Interviewer: The target is bacterial heat shock protein 15, with this sequence: MPAVESLRLDKWLWAARFFKTRKLAAEAVSGGKVHLNNQRTKPGKEISIGATLSIHKDQYSWDITVTGLNSQRRPASEAALLYEETAESREKRQQLIIRQREEQANSEHFERPSKPNKKDRRLIHRFKRG

The starting minibinder is: GLSPRERRMRVFYRLFDAAFAIMEAVGREDDEALADIQSDFQDRMEQLVAEGGTIAEQEAAFRRFKRRIRRRRRELRREQHHHHHHQ

A model of the two together, with the target as the first chain:
């Protein structure tokens, strides 16, 4: 079985599907949105299995450990096998997505006549009671 | 007999692998525009599978990918004739 022993960070980020293109991955690394082993780094820095990455994209973050290296951008189900995300990172991101979706919906209702969104009211009630 | 979903997934993987073979044959791993074309194709194929897209739609996406790759290769050859060298 052929194994990739190291790979450029920007190429890995693209292959693992954190960024749509290598250029976007390289820009994110250079801009400090991706940290390798808790340090700023360069797009061309080679990484190995066991490296830790902190990735910031679109207000969200991922804290992951590299568990596989592949220079090819395989389908999403295979790409997900290249890393392991911490439970804390996954949970935090999911809560932010929910919160932002609720804030977006409320902001749109503020800009319109005052007819409240029934779904949002029921969700708020459950949180207050629970 | 394969289910309709199984047939669509067989085509999906066949075209994904064919695209890899094309990228390897082109041999320009350093070119960002070629990588962008590949990523666009891959994203489109994932979208089609998620939305229940037809085999015909998958094949159309692959034909577009091939056209874009051929066009970019011609551009790269023209760039080299103008003595633009990258080391």
């Amino acid at each position: 079985m052929p194994a990739v022993e190291s790979l450029r960070l920007d190429k890995w980020l693209w292959a693992a599907r954190f960024f749509k293109t290598r250029k976007l991955a390289a820009e994110a690394v250079s801009g400090g949105k991706v940290h390798l082993n808790n340090q700023r780094t360069k797009p061309g820095k080679e990484i190995s299995i066991g490296a830790t990455l902190s990735i910031h994209k679109d207000q969200y973050s991922w804290d992951i450990t590299v568990t596989g290296l592949n220079s090819q951008r395989r389908p999403a189900s295979e790409a997900a096998l290249l890393y392991e995300e911490t439970a804390e990172s996954r949970e935090k991101r999911q809560q932010l997505i929910i919160r932002q979706r609720e804030e977006q919906a409320n902001s749109e209702h503020f800009e319109r006549p005052s007819k409240p969104n029934k779904k949002d009211r029921r969700l708020i009630h459950r949180f207050k009671r629970g | 007999g394969l289910s309709p979903r199984e047939r669509r997934m067989r085509v999906f993987y066949r075209l994904f692998d064919a695209a890899f073979a094309i990228m390897e044959a082109v041999g320009r791993e350093d070119d960002e525009a070629l990588a962008d074309i590949q990523s666009d194709f891959q994203d489109r194929m994932e979208q089609l599978v998620a939305e229940g897209g037809t085999i015909a739609e998958q094949e159309a996406a692959f034909r577009r990918f091939k056209r874009r790759i051929r066009r970019r290769r011609r551009e790269l050859r023209r760039e080299q004739h103008h003595h633009h060298h990258h080391q």

Every structure here is a prediction, and every binding outcome is inferred from those structures rather than measured.

What does E24N/Q47E do to the binder in the first round?

Designer: It brings a predicted gain and becomes the running best. The model cannot place the starting design with confidence, but now N24 in binder helix 1 just grazes target Q72, while E47 in helix 2 has no consistent partner. These contacts explain little, and neither substitution can be credited alone.

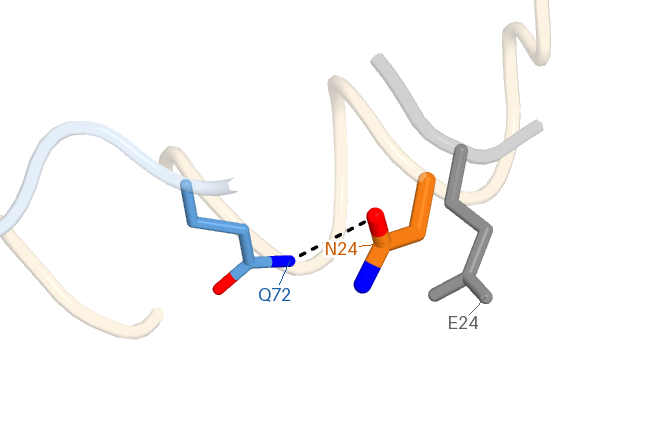
E24N near target Q72, with the old side chain gray, the new one orange and target residues blue. Throughout, dashed lines are the polar contacts of just the one model drawn; the text counts only contacts that most of the models share.

Interviewer: What about F16I/E46L on top of that?

Designer: Computed binding drops sharply. Binder F16 rests against target R74 and P75, while binder E46 forms a salt bridge with target R17 and a hydrogen bond to the backbone of A76. The variant has no reliable placement. Losing the aromatic ring, the carboxylate or both could be responsible.

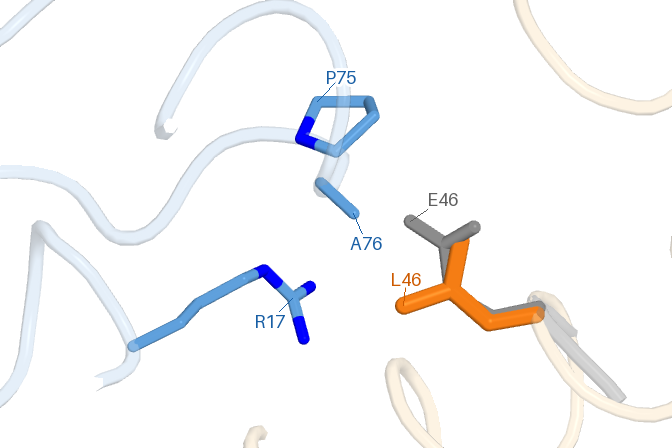
E46L overlaid on the earlier pose, with target R17, P75 and A76.

Interviewer: How does D43E fare?

Designer: It ranks far worse. D43, in binder helix 2, makes salt bridges with target R17, K20 and R73, and with glutamate the model no longer settles on a complex. The charge is unchanged, so the extra methylene probably fits this basic cluster poorly in the current design.

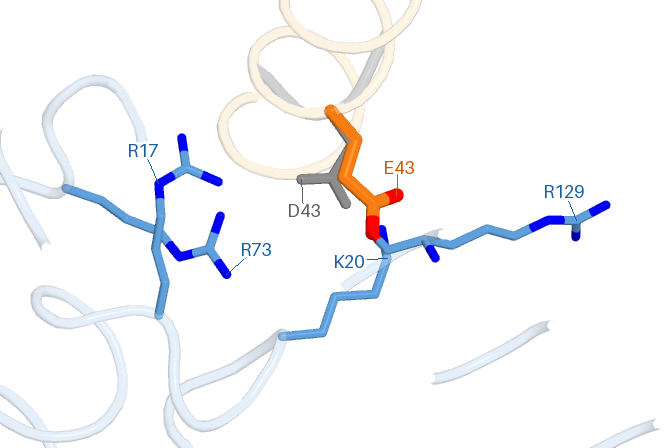
D43E overlaid on the earlier pose, with target R17, K20, R73 and R129.

Interviewer: And Y13F, in helix 1?

Designer: That variant is less likely to bind, by the model. Binder Y13 lies against target P75, and removing its hydroxyl leaves the docking uncertain. Phenylalanine keeps the ring, so that packing contact does not explain the loss.

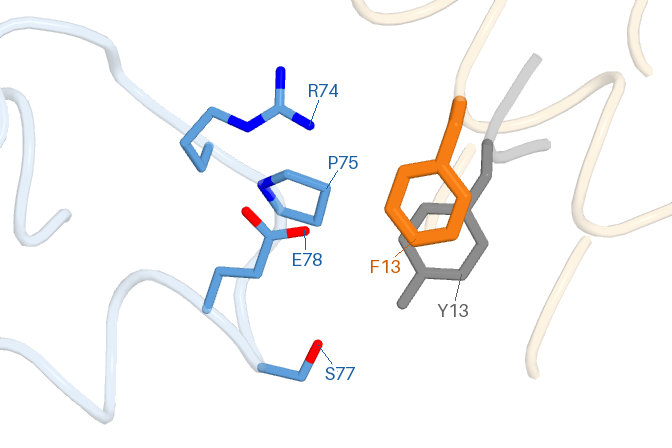
Y13F with target R74, P75, S77 and E78.

Interviewer: What happens with Q42E?

Designer: A large predicted loss. Binder Q42 leans on target R73 and hydrogen bonds to its backbone, whereas the variant cannot be placed confidently. Glutamine's amide can donate a hydrogen bond and glutamate's carboxylate cannot, which may matter more here than putting a negative charge near an arginine.

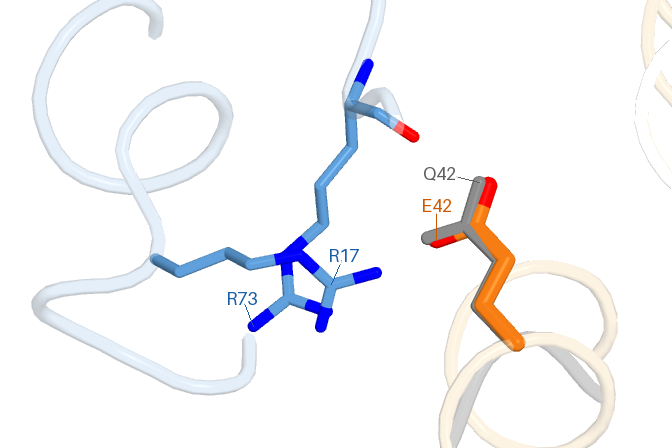
Q42E overlaid on the earlier pose, with target R17 and R73.

Interviewer: What comes of D36M?

Designer: Computed binding goes up sharply, and this becomes the running best. In binder helix 2, D36 only brushes target T21, but M36 packs against both K20 and T21. Binder E32 also gains packing and a hydrogen bond with target T21, though binder E29 loses its salt bridge to target K11. A flexible, nonpolar methionine plausibly suits the carbon portions of lysine and threonine better than a short acid does.

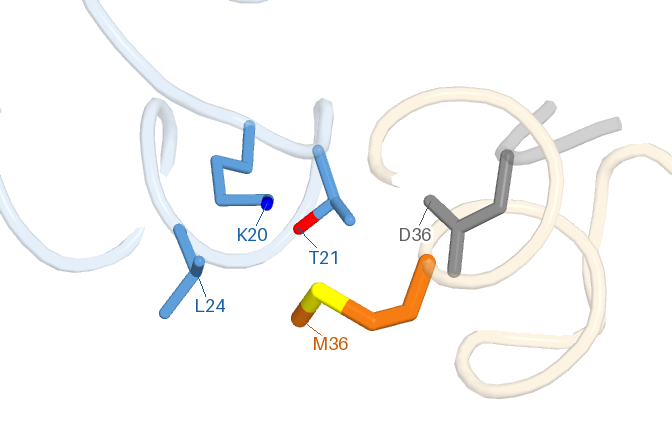
D36M with target K20, T21 and L24.

Interviewer: Where does E32P/E46S rank against that design?

Designer: Far worse. Binder E32 hydrogen bonds to target T21 and touches K23, and binder E46 bonds to the backbone of target A76 and touches R129. With both replaced, no dependable complex emerges. Proline may disturb helix 2, and serine may be too short to reach, but the round cannot separate these effects.

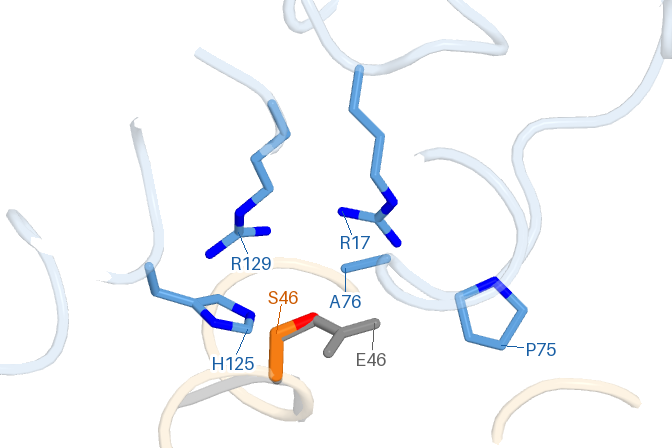
E46S overlaid on the earlier pose, with target R17, P75, A76, H125 and R129.

Interviewer: What does the model make of S39N?

Designer: It finds the variant much less likely to bind. Binder S39 hydrogen bonds to the backbone of target K20, while asparagine keeps only the packing. Binder M36 and D40 lose their contacts with that lysine, and binder E32 loses its bond to target T21. A new bond from binder Q42 to target R17 does not compensate. The larger side chain seems to unsettle a closely fitted patch.

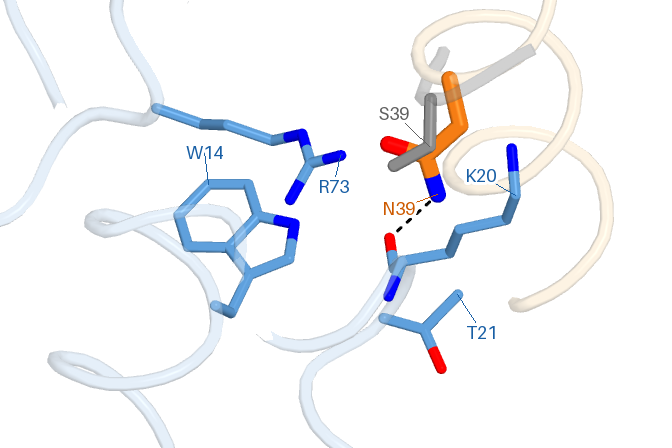
S39N with target W14, K20, T21 and R73.

Interviewer: And F12W?

Designer: Computed binding is about level, so F12 stays. Either ring on binder helix 1 sits against target P75, and the bigger one finds no new partner. The salt bridge from binder D43 to target R73 disappears at little apparent cost.

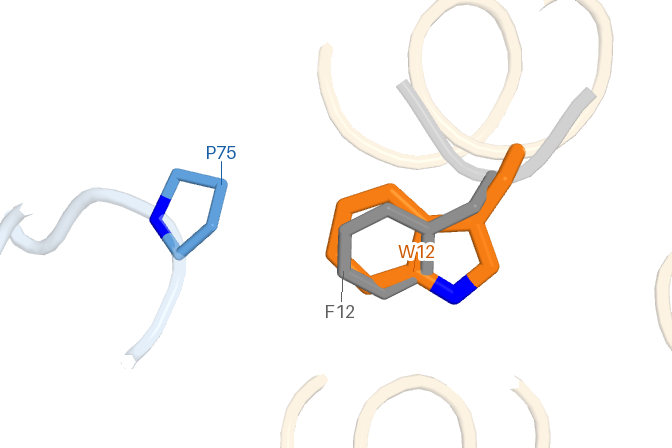
F12W with target P75.

Interviewer: How about A35L, in helix 2?

Designer: It ranks about the same and is not kept. Binder A35 touches target T21, and leucine reaches W14 and R22 as well. There appears to be room here, but wider contact does not by itself improve the prediction.

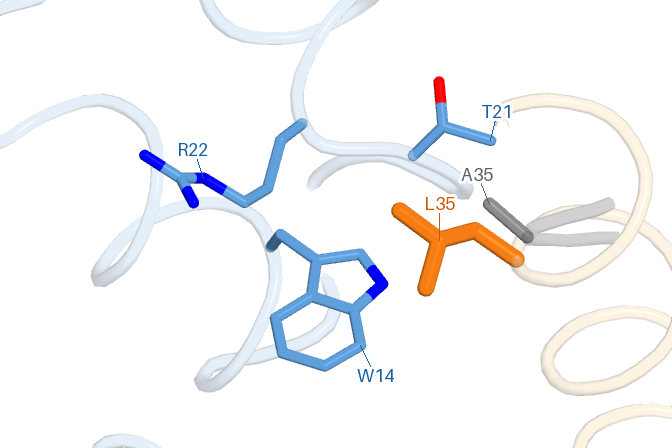
A35L with target W14, T21 and R22.

Interviewer: What is the result of Y13E?

Designer: A predicted loss. Binder Y13 packs against target P75, while glutamate holds no lasting contact. Aromatic rings often pair well with proline, but phenylalanine also ranks worse, so the position seems to prefer the whole tyrosine, hydroxyl included.

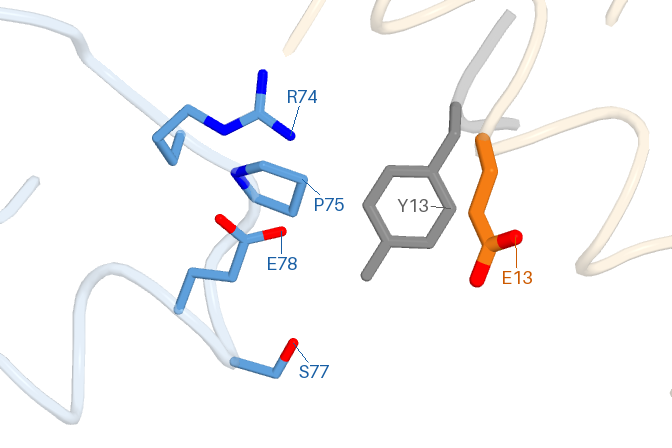
Y13E with target R74, P75, S77 and E78.

Interviewer: How does Q38L/S39Y compare?

Designer: Computed binding falls steeply. Binder Q38 has only a glancing contact with target W14, which leucine gives up. Binder Y39 still touches target K20 but lacks serine's backbone bond. Salt bridges also vanish from binder D40 to target K20 and from binder D43 to target R17 and R73. Crowding at position 39 would agree with S39N, although Q38L may contribute.

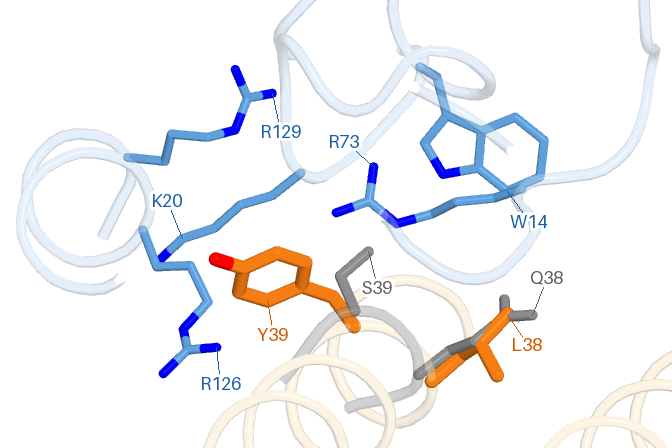
Q38L/S39Y with target W14, K20, R73, R126 and R129.

Interviewer: What about A50W?

Designer: The ranking hardly moves, and alanine stays. In binder helix 2, A50 skims target R121, and tryptophan skims R122 instead. Binder E46 gains packing with target R17, while binder Q42 loses its packing with target R73. Position 50 looks peripheral.

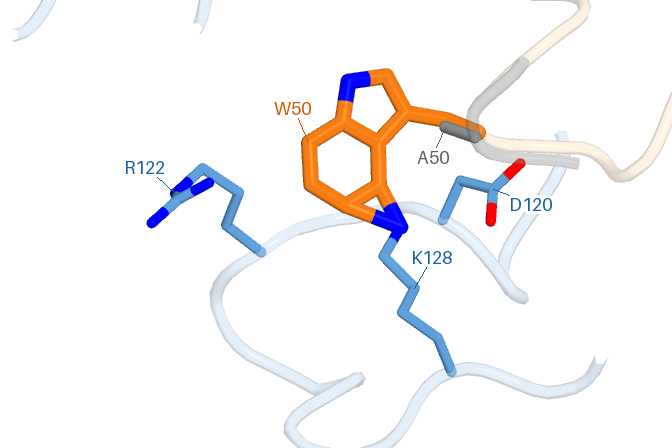
A50W with target D120, R122 and K128.

Interviewer: What does F20N do in helix 1?

Designer: It ranks better and is carried forward as the running best. Binder F20 lies across target Q72, R73 and R74, whereas asparagine hydrogen bonds to the R73 backbone. Binder N24 gains a hydrogen bond to target Q72, and binder E29 gains salt bridges to target K11 and R22, though binder D43 loses its bridge to target R73. Loops often leave backbone groups exposed, so a small amide may suit this one better than a bulky ring, perhaps also letting the binder seat differently.

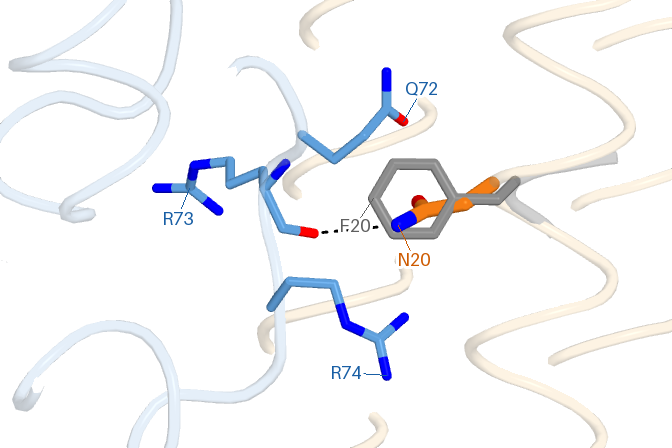
F20N with target Q72, R73 and R74.

Interviewer: How does D43E fare in this background?

Designer: Predicted binding is essentially unchanged, and D43 stays. Binder D43 bridges to target R17 and K20, while glutamate keeps only K20. Binder E46 picks up target R17 and stops packing against A76, and binder S39 loses its backbone bond to target K20. That handover of R17 may cushion the change. The same substitution is a large predicted loss in the earlier design, so its effect depends on the surrounding sequence.

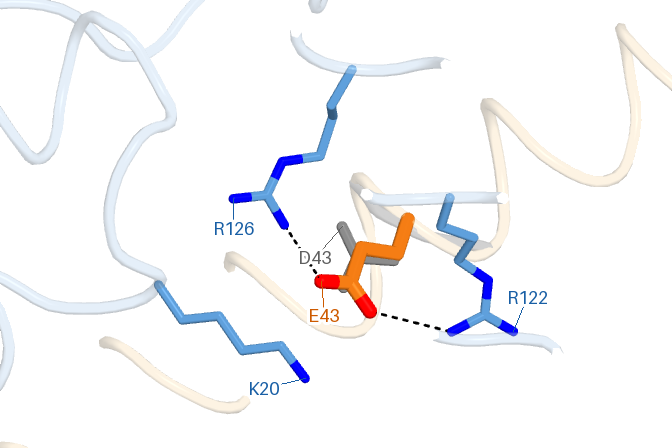
D43E with target K20, R122 and R126, the old binder overlaid on the new pose.

Interviewer: And A50E?

Designer: Neither a predicted gain nor a loss, so it is set aside. Binder position 50 has no persistent target contact with either side chain. Extra negative charge seems to offer little without a partner, even against such a basic surface.

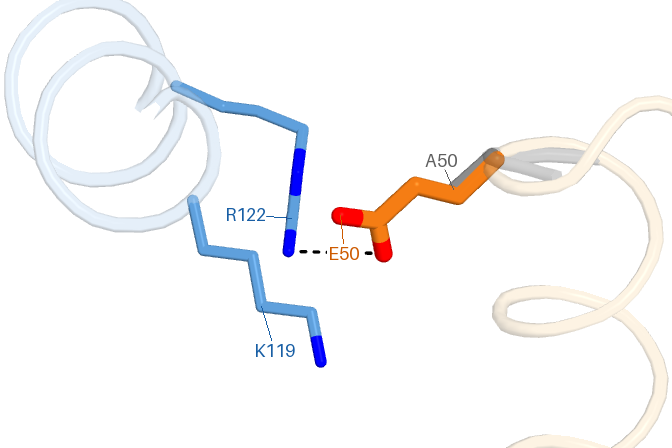
A50E with target K119 and R122, the old binder overlaid on the new pose.

Interviewer: What happens with A33E?

Designer: It roughly ties with the running best, which stands. Neither alanine nor glutamate at this spot in binder helix 2 engages the target, and both suit a helix, which probably explains the indifference.

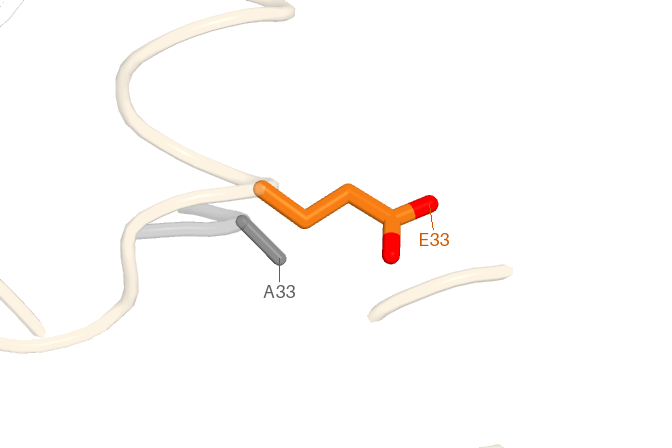
A33E, with no target residue near enough to be drawn.

Interviewer: How does E29D/E32V turn out?

Designer: It is much less likely to bind, by the model. E29, in the binder's loop, forms salt bridges with target K11 and R22, and the shorter aspartate keeps only R22. Binder V32 still touches target K23 but gives up glutamate's hydrogen bond and packing with T21. Reduced reach and lost polarity are both plausible causes, and neither is isolated.

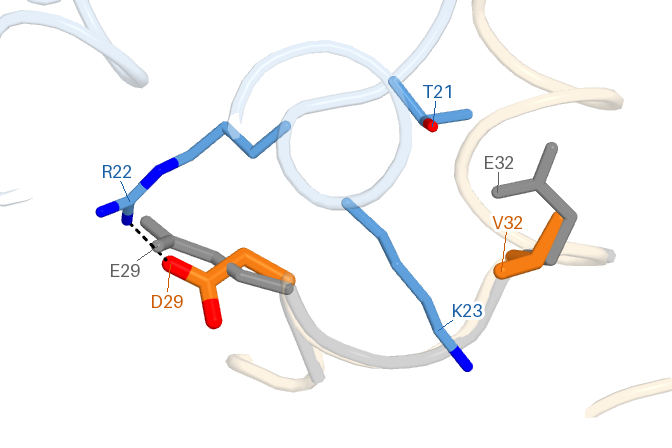
E29D/E32V with target T21, R22 and K23, the old binder overlaid on the new pose.

Interviewer: What about Q42I?

Designer: Computed binding goes down a long way. Binder Q42 hydrogen bonds to both the backbone and the side chain of target R73, while isoleucine merely rests against it. Binder N20 and N24 also lose their bonds to target R73 and Q72, although binder E46 gains a bridge to target R17. Taken with Q42E, this suggests that the amide supports a hydrogen bond network along the target loop.

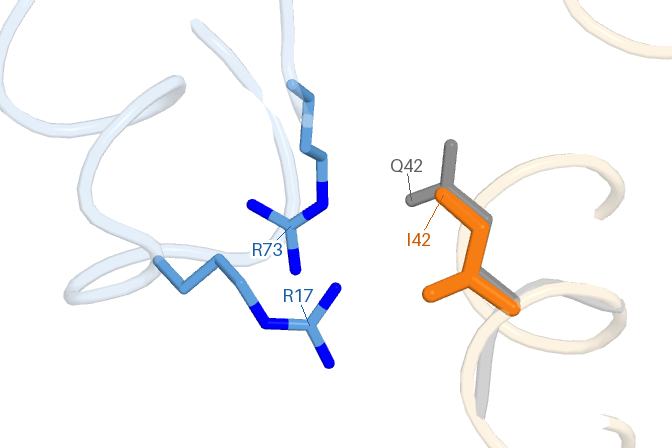
Q42I with target R17 and R73, the old binder overlaid on the new pose.

Interviewer: Which design is best overall?

Designer: The one carrying F20N/E24N/D36M/Q47E, which ranks far better than the start and has a confidently predicted interface. Its sequence is: GLSPRERRMRVFYRLFDAANAIMNAVGREDDEALAMIQSDFQDRMEELVAEGGTIAEQEAAFRRFKRRIRRRRRELRREQHHHHHHQ

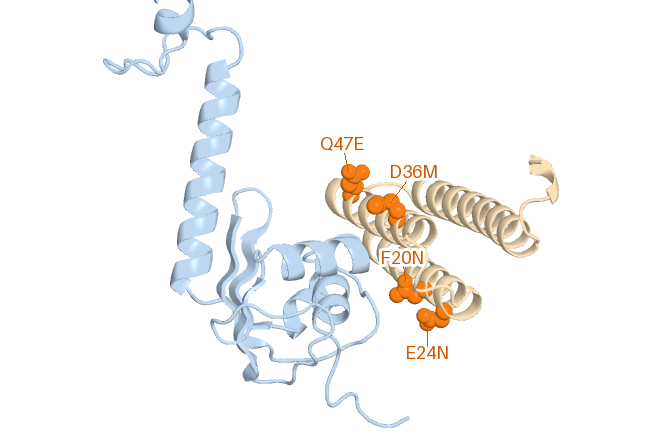
The whole final complex, with the target pale blue, the binder pale orange and the side chains that differ from the start as orange spheres.

Interviewer: What does this target want from a binder?

Designer: Along the target loop from Q72 to P75, the predictions favor neutral amides at binder N20 and Q42, with N24 bonding alongside, though its contribution is never isolated. Binder F12, Y13 and F16 gather their rings around target P75, and binder E46 reaches the backbone of neighboring target A76.

Around target K20 and T21, they favor nonpolar packing from binder M36, a small serine at 39 and a hydrogen bonding side chain such as E32. Acids belong where they meet a partner: binder D17 with target R74, binder E29 with target K11 and R22, binder D40 with target K20, and binder D43 with target R17 and K20.

On the binder, the predictions argue against enlarging S39, replacing Y13 or removing the amide of Q42, and lengthening D43 is neutral at best. The paired substitutions involving F16, E29, E32 and E46 also rank far worse, though the blame within each pair is unresolved. Added bulk at 12, 35 or 50, or an added acid at 33 or 50, brings no predicted gain.